Researcher: A phenylalanine stands out among the leucines, valines and charged residues of a mostly helical site on our target, a bacterial mobilisation domain-containing protein from Pseudomonadota.

The target sequence: MPANSAQYQREYRQRTKRQYKDVSVRLPVADYRELKSYGQANGMRLATVLREGALAQIRGANLRSSGVEEELKELRFLLSTIANNVNQMAHHSNVVRHVVDEGGALQTLKELEALIEGFVEDKLKSP

The starting 64-residue minibinder: DSLESVRSDSSAPPGDFSDRVDLLRLLREALKAFQKNPSAYASDPDAMFDFFKILDKAKEVILK

Co-folded model of the target and the binder:
């Protein structure tokens, strides 16, 4: 434990003051209770809930303006199309069927499609 | 209505997931290469298997 406690606390407060700004926000009581309940369920202080929520909205808006959502929709469609093509190849070729079965390729394609869907819903969706 | 004041005091940075966009574009290009000539992969089991390894790698990176 390096510095003595008093000097460490003084230096910490000065660094925090220069890197951070305090903001006061008025919240209707119902909104306050909902946000606080969410934070308790997720191990987050109210200030953290507000900061992360606001940044997620801004970052989601930036991703939508870069066309990322449209690219993810195309990727999902490509995965579905390729899974159908691979299945048809395996139906008509014992060599392809052996490779598909040995590698678990159809399962991997399904898992990728589900992961991309979950990524869009969890990380890019904005309220 | 009660007035509530909130301090921003989080010192822990959030996780970074922005690089996943670049990974998804790389995965898309690999899928488009396959779709451009699927019969080349169907006639070459080693090429087909290598393509599936790329899919597995992409899954691993996305999952983390």
């Amino acid at each position: 434990m390096p510095a003595n406690s008093a000097q460490y606390q003084r230096e910490y407060r000065q660094r925090t003051k220069r890197q951070y700004k305090d903001v006061s926000v008025r919240l209707p009581v119902a909104d306050y209770r909902e946000l606080k309940s969410y934070g308790q369920a997720n191990g987050m202080r109210l200030a953290t809930v507000l900061r992360e929520g606001a940044l997620a909205q801004i970052r989601g808006a930036n991703l939508r303006s870069s066309g990322v959502e449209e690219e993810l929709k195309e990727l999902r469609f490509l995965l579905s199309t390729i899974a159908n093509n691979v299945n048809q190849m395996a139906h008509h070729s014992n060599v392809v069927r052996h490779v598909v079965d040995e590698g678990g390729a159809l399962q991997t394609l399904k898992e990728l499609e589900a992961l991309i869907e979950g990524f869009v819903e969890d990380k890019l969706k904005s309220p | 209505d009660s007035l509530e004041s909130v301090r921003s005091d989080s010192s822990a940075p959030p996780g970074d997931f922005s690089d996943r966009v670049d990974l998804l574009r790389l995965l898309r290009e690999a899928l488009k290469a396959f779709q451009k000539n699927p019969s080349a992969y169907a006639s070459d089991p080693d090429a087909m298997f290598d393509f599936f390894k790329i899919l597995d790698k992409a899954k691993e990176v996305i999952l983390k």

Modeller: All structures and effects on binding here are computed estimates, untested by experiment. Each variant is compared with the template, the best design so far. Initially that is the starting binder, which has no reliable placement on the target.

Researcher: Does tyrosine in place of the binder's Phe17 strengthen or weaken the complex?

Modeller: Neither, by prediction. Adding a hydroxyl to this first-helix ring leaves the binder without a settled position, so the template stays.

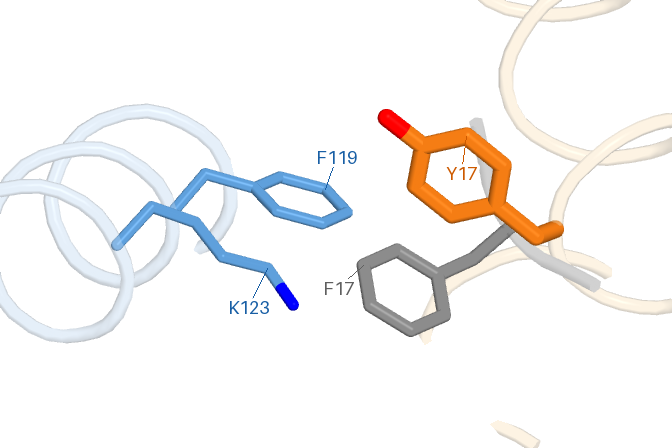
Tyrosine in place of Phe17 near target Phe119 and Lys123, with old side chains gray, new ones orange and target residues blue. Here and below, any dashes link polar atoms that lie close in one sampled model; some don't hold up in repeat predictions, and the text doesn't count them.

Researcher: Is the interaction reinforced by valine in place of Leu55?

Modeller: It is predicted to stay much as it is. With either side chain in the third helix, the docking is too uncertain to interpret.

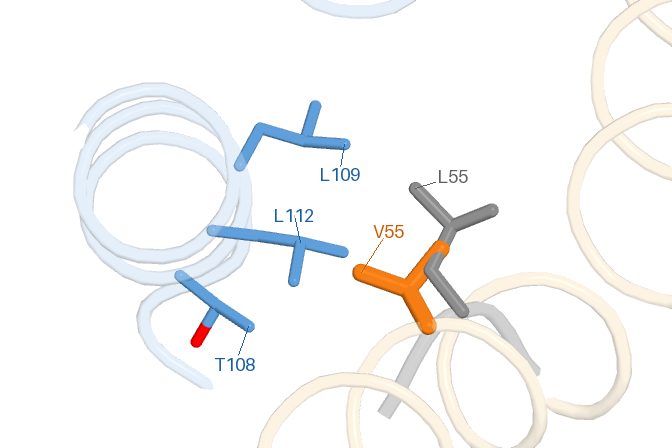
Valine in place of Leu55, overlaid near target Thr108, Leu109 and Leu112.

Researcher: Do methionine in place of Val6 and glutamine in place of Pro14 make a better binder?

Modeller: The two designs are modelled as on par. These loop mutations bring no dependable fit, and neither is kept.

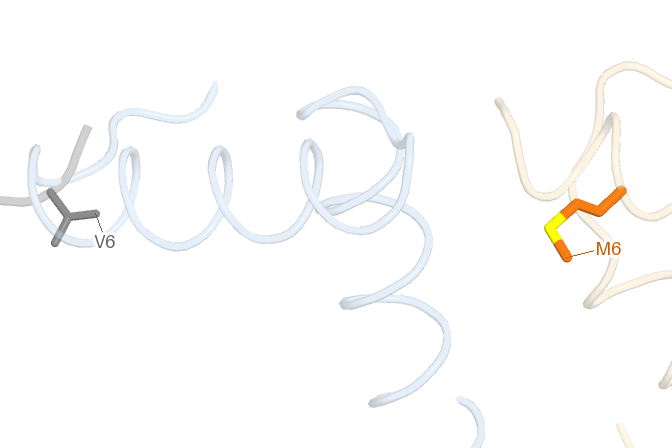
Methionine in place of Val6, overlaid, with no target residue close enough to draw.

Researcher: Are serine in place of Leu31 and serine in place of Ala42 bad news?

Modeller: No, predicted binding rises greatly, and this becomes the template. The binder now docks convincingly, with first-helix Ser31 against target Leu78 and second-helix Ser42 against target Met89. Trimming the leucine may let the helices approach, but neither mutation can be credited alone.

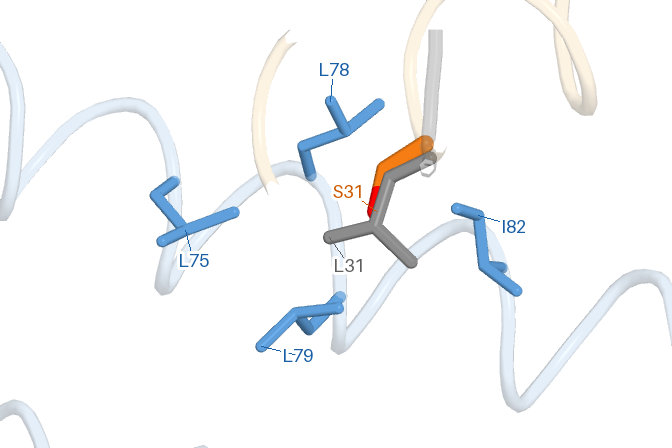
Serine in place of Leu31 near target Leu75, Leu78, Leu79 and Ile82.

Researcher: Are arginine in place of Asp16 and tyrosine in place of Arg25 tolerated?

Modeller: No, predicted affinity falls, and the docking becomes uncertain. In the first helix, Asp16 has no lasting target contact, while Arg25 forms a salt bridge with target Glu71. Tyrosine cannot supply that charge, a plausible cause, though the mutations come together. We keep the template.

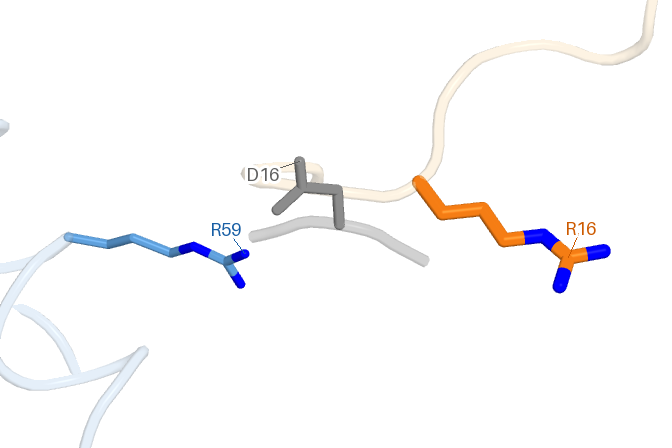
Arginine in place of Asp16, overlaid near target Arg59.

Researcher: Should we expect improvement from valine in place of Pro38?

Modeller: No, expect a decline. Pro38, in the second helix, rests on target Met89, and with valine no clear placement remains. Proline's backbone constraint may help position that helix, so it stays.

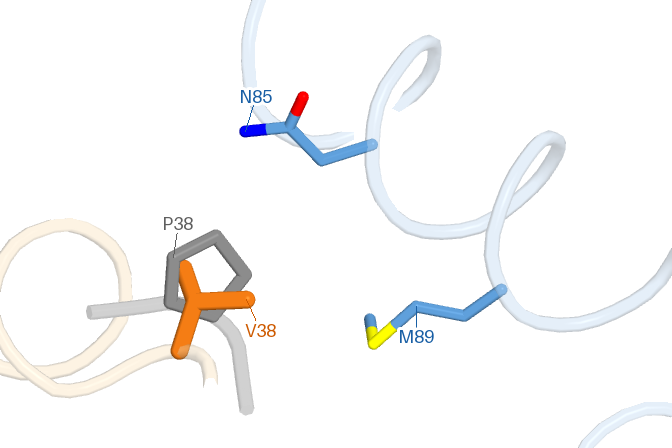
Valine in place of Pro38 near target Asn85 and Met89.

Researcher: Does methionine in place of Phe34 strengthen or weaken the complex?

Modeller: It weakens it greatly in the model. This first-helix ring lies across target Ile82, Val86 and Met89, and methionine leaves the binder without a reliable fit. A flexible chain, however hydrophobic, probably cannot replace that broad, rigid surface.

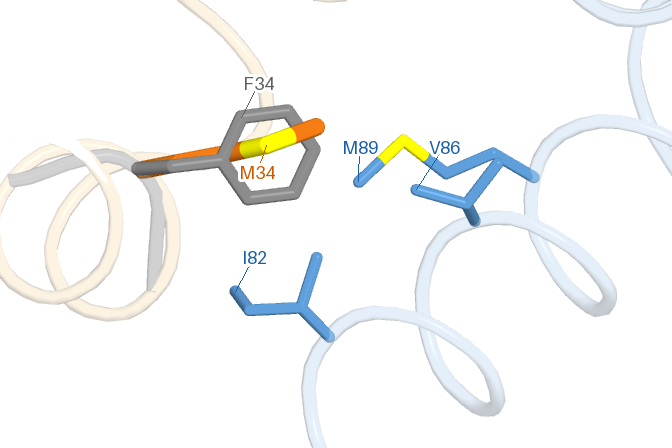
Methionine in place of Phe34 near target Ile82, Val86 and Met89.

Researcher: Do serine in place of Phe49 and leucine in place of Ile62 reinforce the interaction?

Modeller: Yes, a large gain is predicted, and both enter the template. In the third helix, Phe49 presses on target Val99, which serine only grazes. Leu62 keeps isoleucine's contact with target Leu115 and also reaches Phe119. The binder shifts, so less bulk at one position, better reach at the other, or both could be responsible.

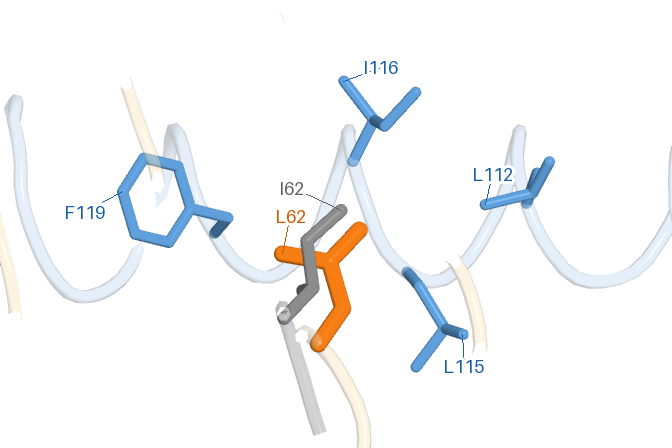
Leucine in place of Ile62, overlaid near target Leu112, Leu115, Ile116 and Phe119.

Researcher: Do glycine in place of Ser31 and tyrosine in place of Phe51 make a better binder?

Modeller: No, a far poorer one by prediction. Residue 31 leaves target Leu78 and merely brushes Ile82 and Asn85. Third-helix Tyr51 keeps phenylalanine's contact with target Ile82, adds Met89 and hydrogen-bonds to Asn85. But the binder moves: although its Leu27 gains target Leu79, its Phe17 loses target Leu124 and its Asp56 loses a hydrogen bond to target Thr108. Local gains apparently fail to offset the rearrangement, and glycine may also loosen the helix.

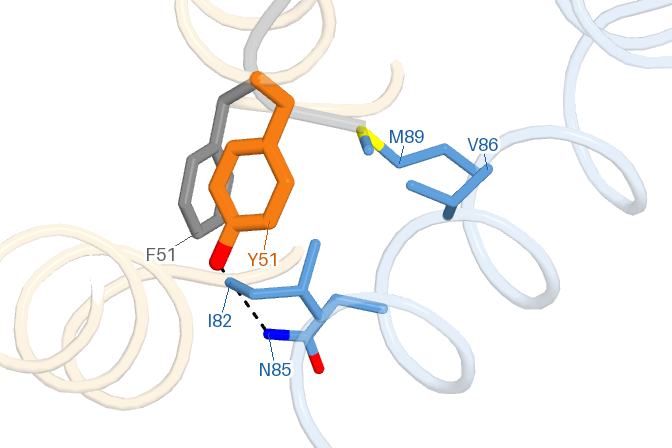
Tyrosine in place of Phe51, overlaid near target Ile82, Asn85, Val86 and Met89.

Researcher: Are tryptophan in place of Phe17 and lysine in place of Arg20 bad news?

Modeller: The prediction is neutral, so the template stands. The larger ring keeps target Phe119 and Lys123 while trading Leu124 for Leu63. Nearby in the first helix, lysine leans on target Phe119 as arginine does, which suggests either long side chain can serve.

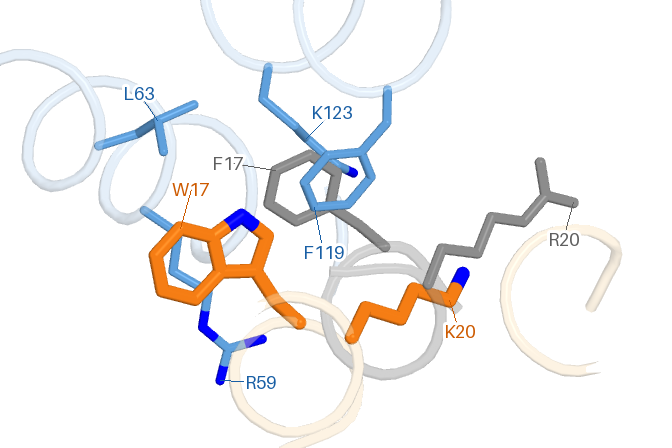
Tryptophan in place of Phe17 and lysine in place of Arg20, overlaid near target Arg59, Leu63, Phe119 and Lys123.

Researcher: Are leucine in place of Phe17 and alanine in place of Phe34 tolerated?

Modeller: No, much of the predicted affinity is lost, along with any definite placement. One ring covers target Phe119, Lys123 and Leu124, the other Ile82, Val86 and Met89. Given the methionine variant, removing Phe34 could be enough, and leucine's share is unknown.

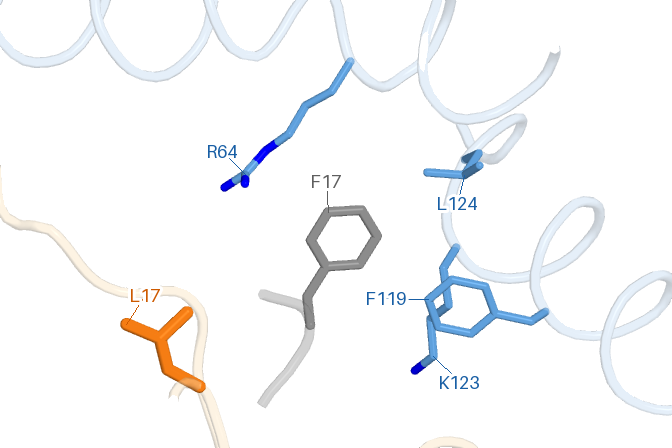
Leucine in place of Phe17, overlaid near target Arg64, Phe119, Lys123 and Leu124.

Researcher: Should we expect improvement from methionine in place of Arg20 and valine in place of Phe34?

Modeller: No, expect a steep decline, with no trustworthy docking. Arg20's contact with target Phe119 may matter, but the likelier cause is that valine is too short to span the hydrophobic patch beneath Phe34.

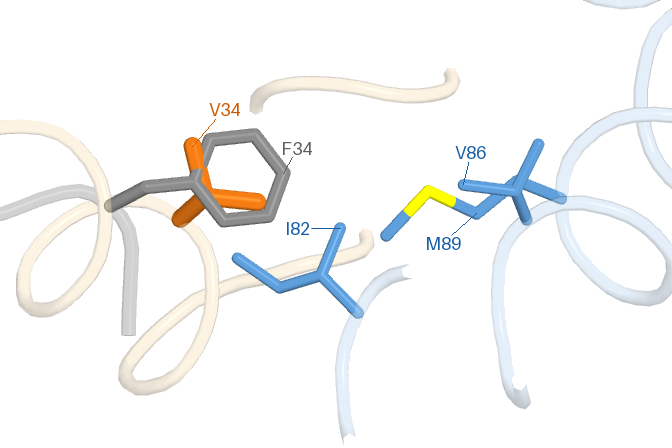
Valine in place of Phe34 near target Ile82, Val86 and Met89.

Researcher: Do lysine in place of Pro14 and isoleucine in place of Val21 strengthen or weaken the complex?

Modeller: Neither, in the model, and the template is unchanged. Loop position 14 makes no persistent target contact either way. In the first helix, Ile21 keeps target Phe119 and exchanges Val68 for Leu63, seemingly an even hydrophobic trade.

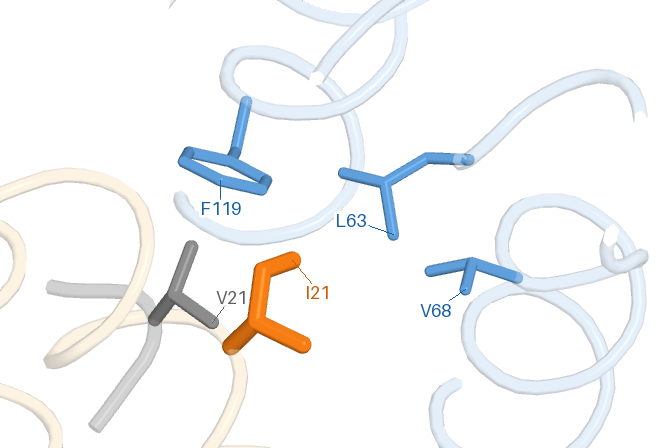
Isoleucine in place of Val21, overlaid near target Leu63, Val68 and Phe119.

Researcher: Do tyrosine in place of Lys32 and valine in place of Ser42 reinforce the interaction?

Modeller: No, they are predicted to undermine it. First-helix Tyr32 settles on target Leu78, which lysine hardly reaches, and Val42 adds target Val96 to Met89. Yet the binder shifts, and its Arg28 switches its salt bridge from target Glu74 to Glu71. The extra bulk may disturb the overall fit, though the contacts give no clear explanation.

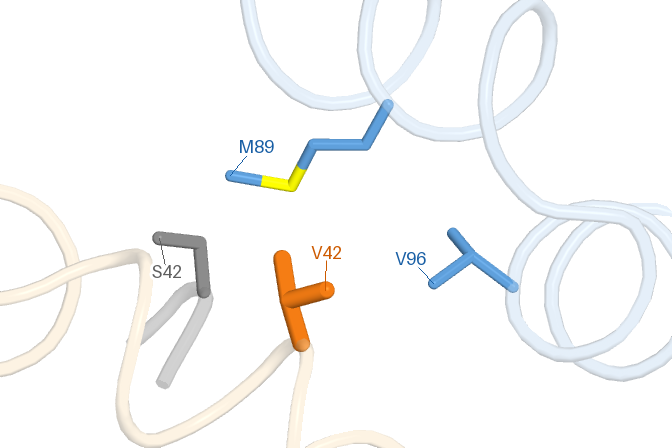
Valine in place of Ser42 near target Met89 and Val96.

Researcher: Does aspartate in place of Phe17 make a better binder?

Modeller: Yes, by prediction, and it joins the template. Aspartate gives up target Leu124 but still touches Phe119 and Lys123, and now forms a salt bridge with that lysine. Elsewhere, binder Ser5 gains a hydrogen bond to target Ser24, binder Val21 reaches target Leu63, and binder Leu24 loses target Phe119. Pairing with the lysine's charge seems worth more here than an aromatic ring.

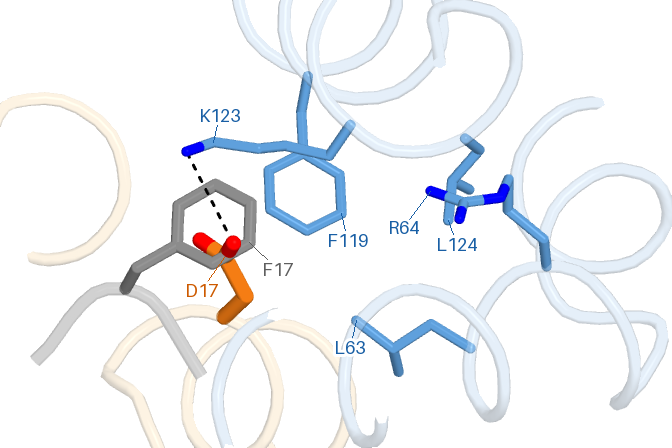
Aspartate in place of Phe17 near target Leu63, Arg64, Phe119, Lys123 and Leu124.

Researcher: Are histidine in place of Leu24 and valine in place of Pro38 bad news?

Modeller: Yes, predicted binding suffers badly, and the docking becomes unreliable. First-helix Leu24 nestles against target Leu72, Leu75 and Ile116, probably poor surroundings for a polar histidine. Pro38 now only skims target Met89, but valine there is unfavorable alone in an earlier template, so both may contribute.

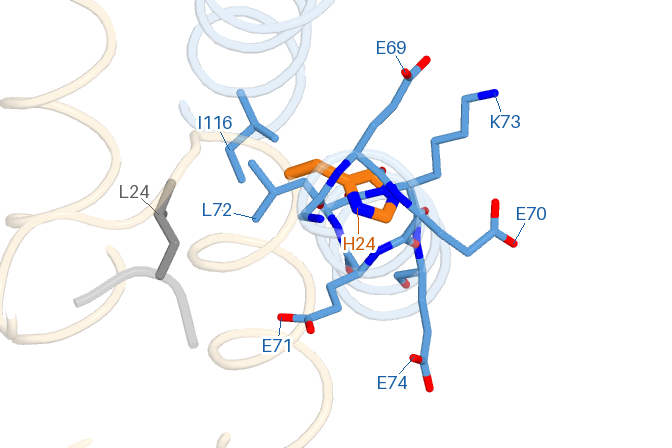
Histidine in place of Leu24, overlaid near target residues including Val68, Glu71, Leu72 and Ile116.

Researcher: Is phenylalanine in place of Val21 tolerated?

Modeller: No, computed affinity drops. The ring keeps target Val68 and Phe119 but loses Leu63. Binder Leu24 and Lys59 gain packing against target Phe119 and Glu111 respectively, while binder Ser5 loses its hydrogen bond to target Ser24. The space probably suits a smaller, branched side chain, so valine stays.

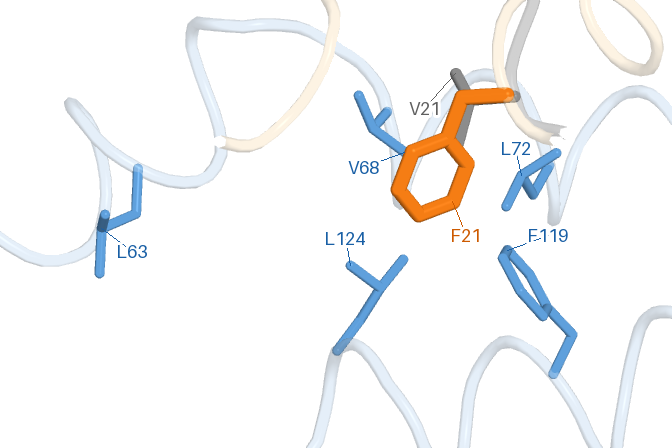
Phenylalanine in place of Val21 near target Leu63, Val68, Leu72, Phe119 and Leu124.

Researcher: Should we expect improvement from lysine in place of Arg20 and valine in place of Pro38?

Modeller: No, expect a large decline, with no settled fit to show their contacts with target Phe119 and Met89. Lysine is tolerated in the earlier tryptophan variant, so suspicion falls on losing the proline, though its faint contact does not explain so large an effect.

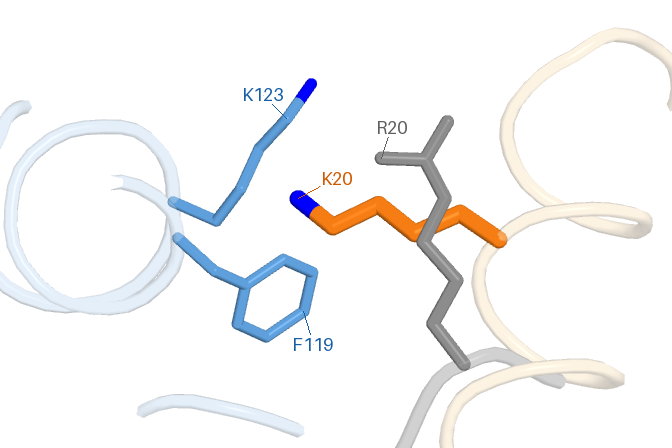
Lysine in place of Arg20, overlaid near target Phe119 and Lys123.

Researcher: Which design is best overall?

Modeller: The template carrying Asp17, Ser31, Ser42, Ser49 and Leu62, which docks confidently and is predicted to bind far better than the start.

Its sequence: DSLESVRSDSSAPPGDDSDRVDLLRLLREASKAFQKNPSAYSSDPDAMSDFFKILDKAKEVLLK

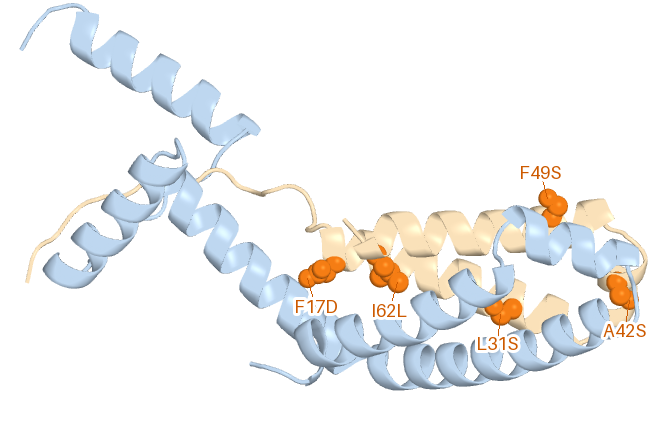
The final complex, with the target pale blue, the binder pale orange and the mutated side chains as orange spheres.

Researcher: What does this target want from a binder?

Modeller: The predictions favor hydrophobic packing along its helices, supported by paired charges. On the binder, that means Phe34 over target Ile82, Val86 and Met89, Leu24 against target Leu72, Leu75 and Ile116, and valine or isoleucine at 21 beside target Phe119. The third helix adds nonpolar contacts through Met48, Phe51, Phe52, Leu55 and Leu62. Binder Asp17, Arg25, Arg28 and Lys59 pair with target Lys123, Glu71, Glu74 and Glu111, respectively.

The models also favor keeping Pro38 and the small serines at 31, 42 and 49, although those serines arrive only in paired mutations. They argue against replacing the ring at 34, putting a ring at 21, or adding local contacts at the expense of the overall fit.